Researcher: A phenylalanine on a helix, flanked by loop leucines and basic side chains, marks this site on the target, thiol peroxidase.

The target sequence is: MAQITFKQEPITLLGSQVKTGETAPEFTLLDNDLNEVNLSTYDGQKKLISVVPSIDTGVCDQQTRKFNEEASQEDGVVLTVSVDLPFAQKRWCASNGLDNVITLSDHKDLSFGKNYGVVMEELRLLARSVFVLDKNNKVVYSEIVSEGTDFPDFESALEAYRNI

The starting minibinder, our first template, is: GRFDLRGKRVRREDLDAFFAYIHREVMEAIDGDIERLAELHKESYEVGKYSRIEDPELRREFEEFYRDMLAYLRKFFGEEFERAFREVMRQ

Backbone model:
Amino acid sequence: MAQITFKQEPITLLGSQVKTGETAPEFTLLDNDLNEVNLSTYDGQKKLISVVPSIDTGVCDQQTRKFNEEASQEDGVVLTVSVDLPFAQKRWCASNGLDNVITLSDHKDLSFGKNYGVVMEELRLLARSVFVLDKNNKVVYSEIVSEGTDFPDFESALEAYRNI
Amino acid sequence: GRFDLRGKRVRREDLDAFFAYIHREVMEAIDGDIERLAELHKESYEVGKYSRIEDPELRREFEEFYRDMLAYLRKFFGEEFERAFREVMRQ
């Protein structure tokens, strides 16, 4: 994986990055009700996984809104993943009128971050990224944003999502 | 830093800053600093008790945040958190 930055500072990514064509790694995340959620929770559905460093910042908010608004027309699921605590994610959704947004927390053991290779060691946050999985959990799109304060390539990710 | 809203009229920006402060501090303590977690929960209790959250919507948001944080701490730290919280509340 190419070296990434956050606010122009170099970032060390921990874990093993995923490649297009691979079977997506498992994960264990927490939903807003503190229940464990695994990749198998969404078996049989195509998935757009939107990863943000922290959900309550401006860029993360816009990424979350954009993907959830644009992908809602499809027969799949959009998952927003961050290390934010489940109750912080819940408050964010309620405060922003986004009750239909699925937020999942990786705070407990960084299962997603390590398995997808997106842990920013220096910040202890997840690198901004997007993954699109087909209904058999094959990775068809994988992007780790080179400068973490920039937006991901929304059009490329959404095109991949719509074509499967 | 410590957030002091005692006696103050709480506006939306005050409450948002408090939530961000608590979230950050809990994230740093979540690896098992139970005493710190108990102190942060006490701090949240004190905001609810001693500050002026007069706007009903802000009061409801505060109470939901407080309740949800408590549920999280109880689920993942259990009796150890409960004991620590009782101790800090006796001070």

How do they meet?

Modeller: Binder helices 1 and 3 lie against that residue, target Phe87, and its neighbours Leu34, Leu85, Lys90 and Arg91. All structures and binding outcomes here are computed, not measured.

Researcher: What does F65Y do to the binder?

Modeller: Computed binding is about unchanged, so the template stays. Tyrosine keeps the packing on target Phe87 and also reaches Arg91, without evident benefit.

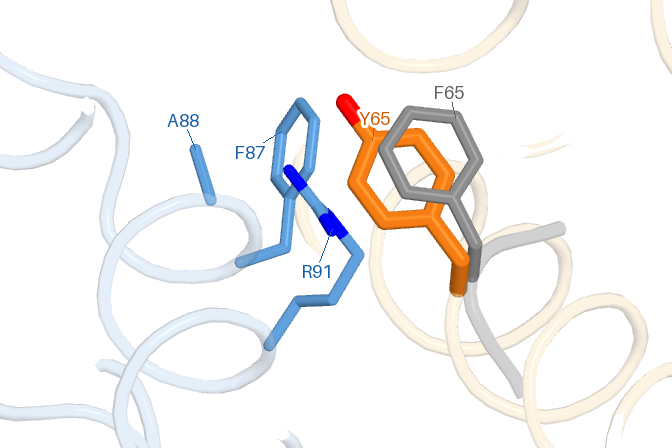
F65Y beside target Phe87, Ala88 and Arg91, with the old side chain gray, the new one orange and target residues blue. Each close-up shows one of several predicted models, with close polar atoms joined by dashes; the text follows the consensus of the predictions, so the two can differ.

Researcher: And Y72R?

Modeller: It ranks far lower. Binder Tyr72 nestles among target Leu34, Leu85, Pro86 and Phe87 and hydrogen-bonds to His107, whereas the mutant cannot be placed reliably. A flexible, charged arginine probably suits this largely nonpolar patch poorly.

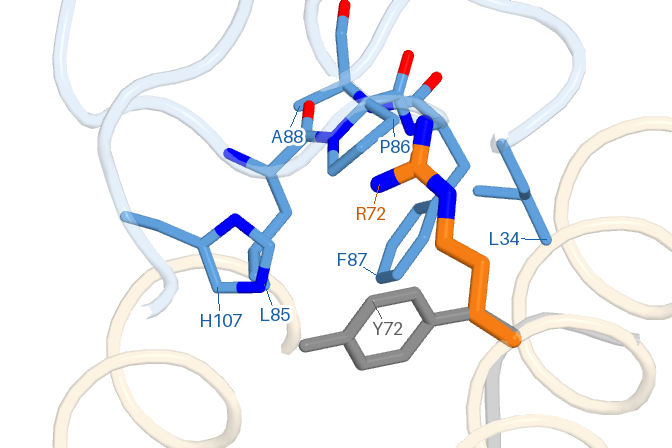
Y72R overlaid on the template's pose, near target Leu34, Phe87 and His107.

Researcher: What about D16S, F19R and Y72H together?

Modeller: Computed binding goes down sharply, and no dependable complex emerges. The mutations remove Tyr72 along with the binder's salt bridge and aromatic packing against target Arg91. Their effects cannot be separated.

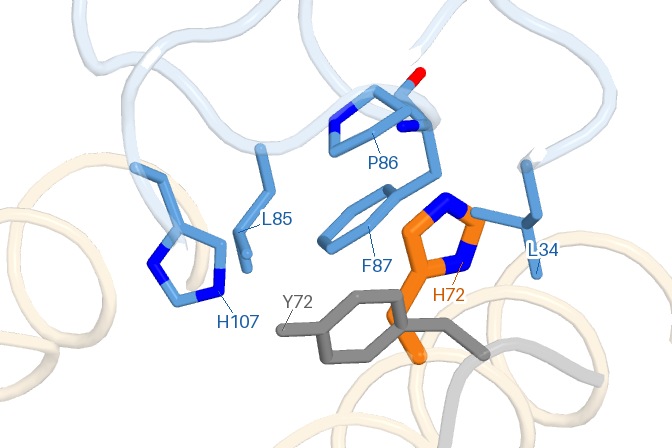
Y72H among target Leu34, Leu85, Phe87 and His107.

Researcher: How do D68L, A71M and F76R fare?

Modeller: The mutant is far inferior by the score, with its placement uncertain. In the template, Asp68 pairs with target Lys90, Ala71 grazes target Leu34, and Phe76 rests on target Leu30, Leu34 and Lys108. Lost pairing, added bulk or charge beside the leucines could each hurt.

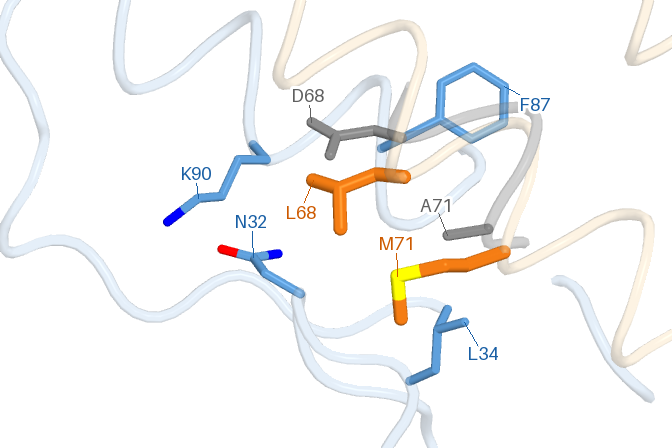
D68L and A71M near target Leu34, Phe87 and Lys90.

Researcher: And I30F with K75M and F76H?

Modeller: That ranks much lower. Binder residue 30 shifts from target Leu85 to His107. Binder Met75 lacks the lysine's hydrogen bond to the target Leu34 backbone, and binder His76 leaves the target leucines, keeping only Lys108. Any of these may contribute.

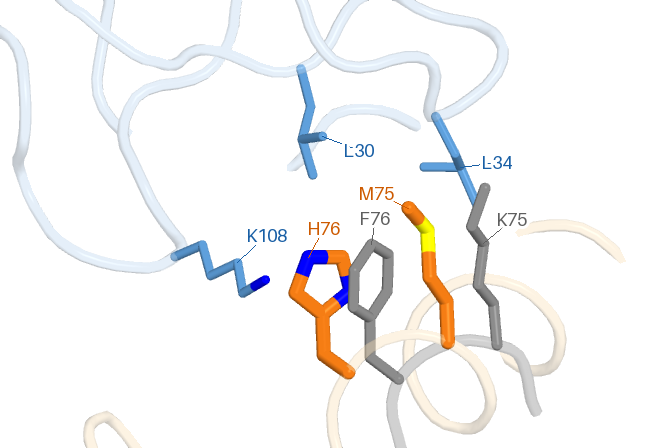
F76H and K75M beside target Leu30, Leu34 and Lys108.

Researcher: What happens with V26I, M69V and F76L?

Modeller: Computed binding goes down. Binder Ile26 and Val69 still meet target Leu85 and Phe87 respectively, but binder Leu76 loses target Leu30 and Leu34. Hydrophobicity without the ring's reach may be insufficient, though contacts also rearrange elsewhere.

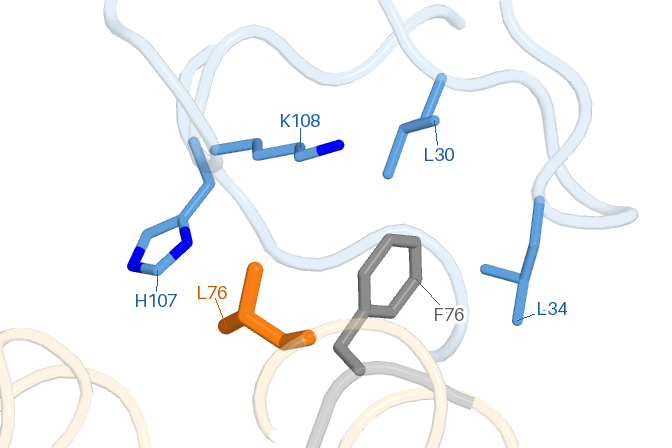
F76L near target Leu30, Leu34, His107 and Lys108.

Researcher: What about D31R, D68S and A71K?

Modeller: This mutant ranks higher and becomes the template. Binder Lys71 lies against target Leu34, which alanine only brushed. Binder Ser68 gives up the salt bridge to target Lys90, and binder Glu64 takes it over. Binder Arg31 replaces a salt bridge to target Arg124 with a seemingly unfavorable like-charge approach. No single mutation can take the credit.

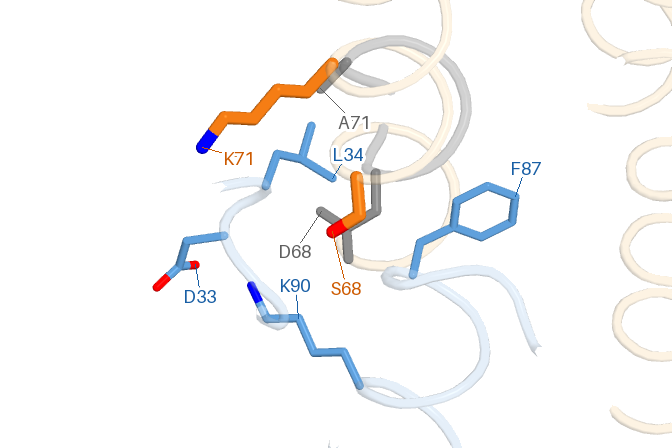
D68S and A71K beside target Asp33, Leu34, Phe87 and Lys90.

Researcher: And F19E?

Modeller: It is inferior by the score. Glutamate still lies against target Arg91 and adds a salt bridge, but perhaps that cannot replace a broad aromatic face against the arginine.

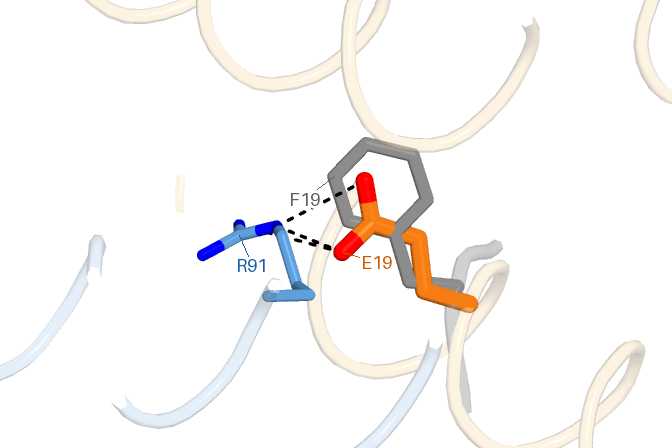
F19E beside target Arg91.

Researcher: How do S68F, K71W and K75Y compare?

Modeller: They rank far lower, with no trustworthy docking arrangement. Large rings replace the binder's small serine near target Phe87 and its lysines on target Leu34. Crowding is plausible, as is a cost from losing the backbone hydrogen bond made by binder Lys75.

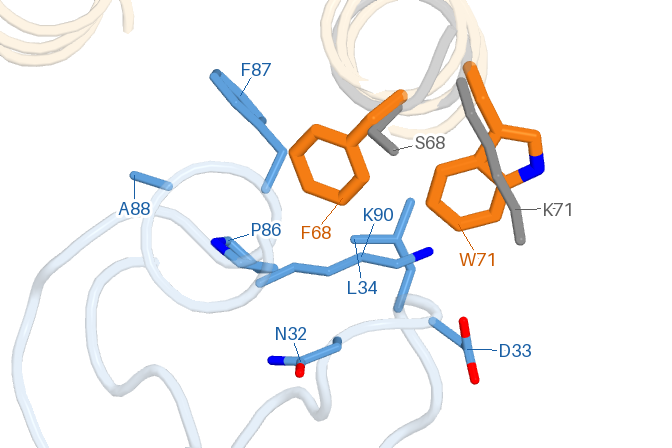
S68F and K71W overlaid on the template's pose, near target Leu34, Phe87 and Lys90.

Researcher: What follows from M27S, K75T and F76A?

Modeller: Computed binding goes down steeply. Binder Met27 covers target Val83 and Leu85, while serine merely skims Leu85. Binder Thr75 hardly reaches target Leu34, and binder Ala76 has no stable partner. The shorter side chains probably leave too much nonpolar surface uncovered.

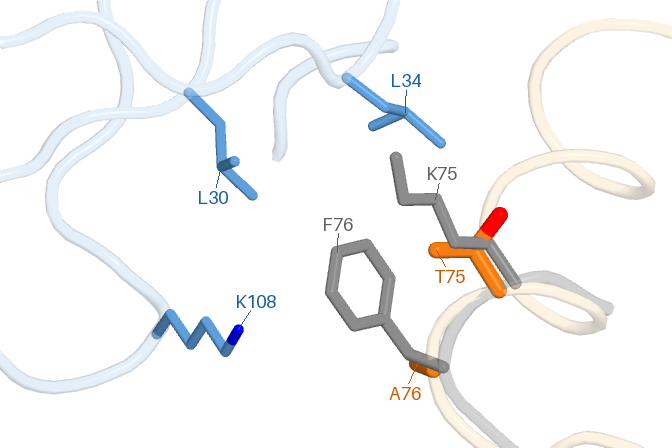
F76A and K75T near target Leu30, Leu34 and Lys108.

Researcher: And H23E?

Modeller: Computed binding goes up, making this the template. Histidine touches target Asp84, Leu85 and Ala88 and hydrogen-bonds to the Leu85 backbone. Glutamate instead lies against Phe87 and Ala88 and forms a salt bridge with Arg91, replacing binder Asp16 as its partner. Binder Lys71 also gains a hydrogen bond to the target Asp33 backbone, so the benefit may extend beyond charge pairing.

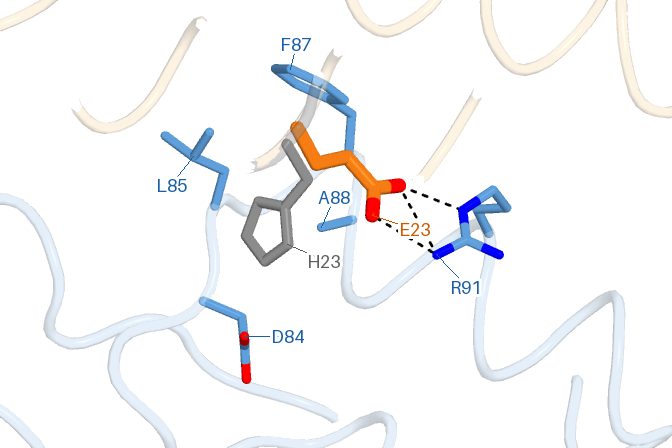
H23E among target Leu85, Phe87, Ala88 and Arg91.

Researcher: What does V26T do?

Modeller: It ranks about level, and valine stays. The similarly shaped threonine retains contact with target Leu85 and Phe87, suggesting that a hydroxyl is tolerated here.

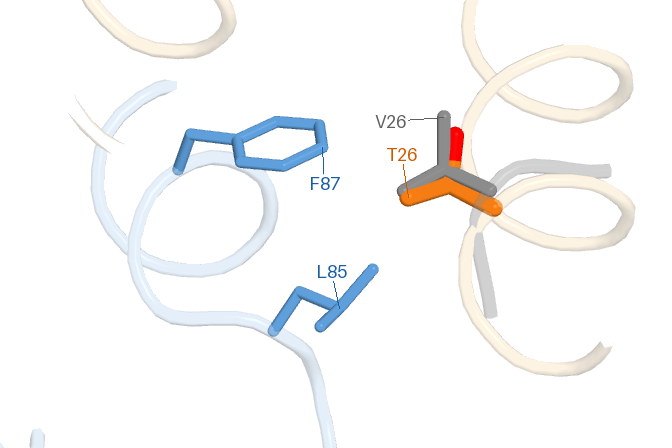
V26T beside target Leu85 and Phe87.

Researcher: And I30L?

Modeller: Computed binding holds roughly steady, so the template is kept. Either isomer only brushes target Leu85 and His107, which may explain the indifference.

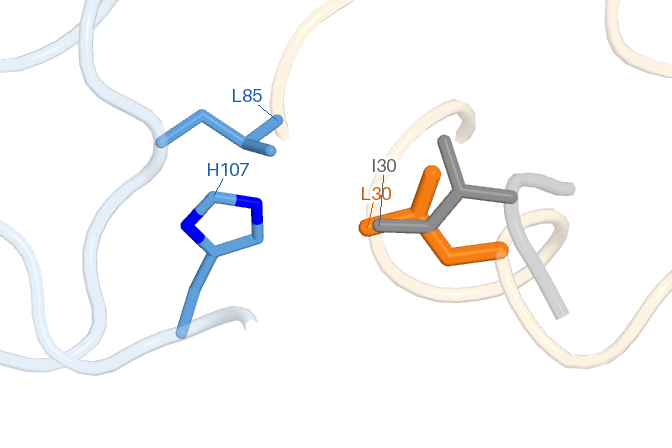
I30L near target Leu85 and His107.

Researcher: How about S68I?

Modeller: It is far inferior by the score. Serine scarcely meets the target, whereas isoleucine presses on its Leu34 and Phe87. Meanwhile binder Val26 loses target Phe87, binder Tyr72 loses target Pro86, and binder Lys75 loses its backbone hydrogen bond. The added bulk seems to unseat other contacts.

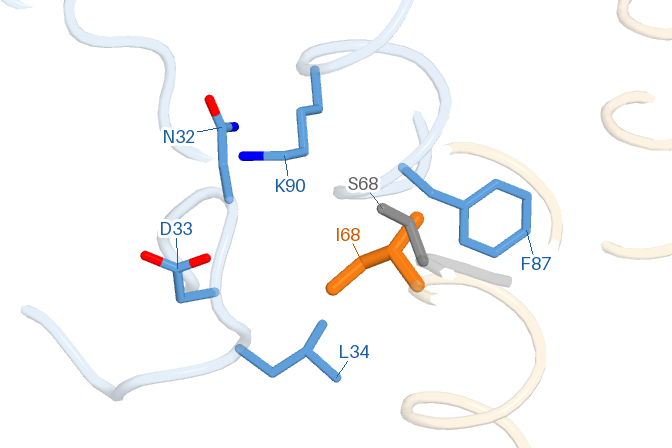
S68I beside target Leu34, Phe87 and Lys90.

Researcher: And K71E?

Modeller: The rank is about the same, and lysine stays. Glutamate loses the hydrogen bond to target Asp33 and most contact with Leu34, while binder Glu61 gains a hydrogen bond to target Ser95. The lysine's contacts appear dispensable or compensated.

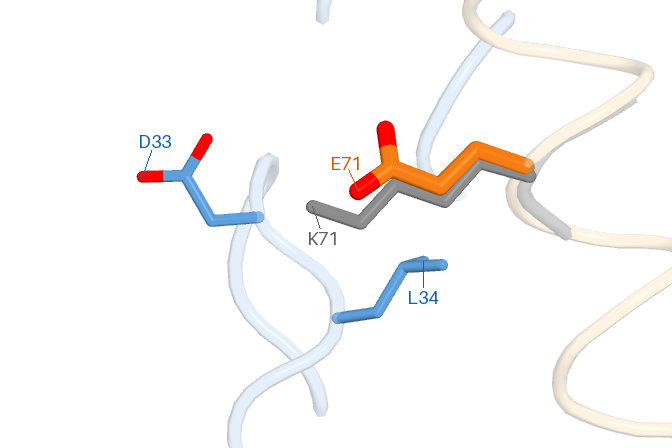
K71E near target Asp33 and Leu34.

Researcher: What about E23H, I30L and F65Y?

Modeller: Computed binding goes down a long way. Binder His23 regains the target Leu85 backbone but gives up Phe87 and Arg91. Binder Leu30 settles on target Leu85, and binder Tyr65 keeps the phenylalanine's partners. I30L and F65Y are each neutral alone, the latter on the starting design, so suspicion falls on histidine, although the mutations may interact.

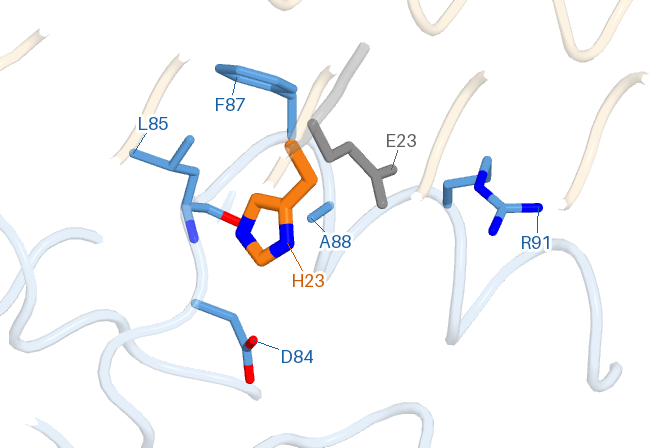
E23H among target Asp84, Leu85, Phe87 and Arg91.

Researcher: And F19L, E23I and E61D?

Modeller: The mutant roughly ties with the template and is not carried forward. Binder Leu19 still meets target Arg91, while binder Asp61 loses a faint contact with target Ser95. Binder Ile23 keeps only target Ala88, but binder Asp16 resumes the salt bridge to target Arg91, possibly compensating.

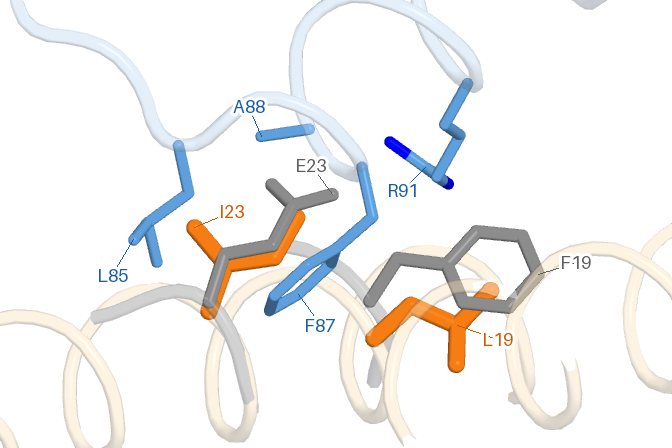
E23I and F19L near target Phe87, Ala88 and Arg91.

Researcher: Which design is best overall?

Modeller: The template carrying H23E, D31R, D68S and A71K. It ranks far higher than the start, and its interface is predicted with confidence.

Its sequence is: GRFDLRGKRVRREDLDAFFAYIEREVMEAIRGDIERLAELHKESYEVGKYSRIEDPELRREFEEFYRSMLKYLRKFFGEEFERAFREVMRQ

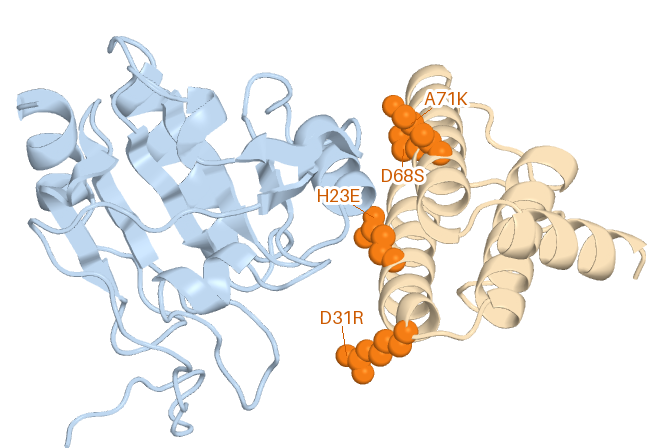
The final complex, with the target pale blue, the binder pale orange and side chains that differ from the start as orange spheres.

Researcher: What does this target want from a binder?

Modeller: The predictions favor a nonpolar core with polar contacts around it. On binder helix 3, that means Tyr72 among target Leu34, Phe87 and His107, and Phe76 over target Leu30 and Leu34. Binder Lys75 bonds to the target backbone, though the evidence for positions 75 and 76 comes only from combined mutations. An aromatic at binder position 65 and Met69 cover target Phe87, while binder Glu64 pairs with target Lys90.

On helix 1, they favor binder Val26 or threonine, along with Met27, against target Leu85. Near target Arg91, they prefer a nonpolar side chain at binder position 19 and glutamate over histidine at 23, although isoleucine is tolerated in one combination.

The predictions also favor keeping binder position 68 small and avoiding arginine at 72, glutamate at 19 and combinations that remove Phe76. An extra contact or salt bridge does not by itself raise computed binding.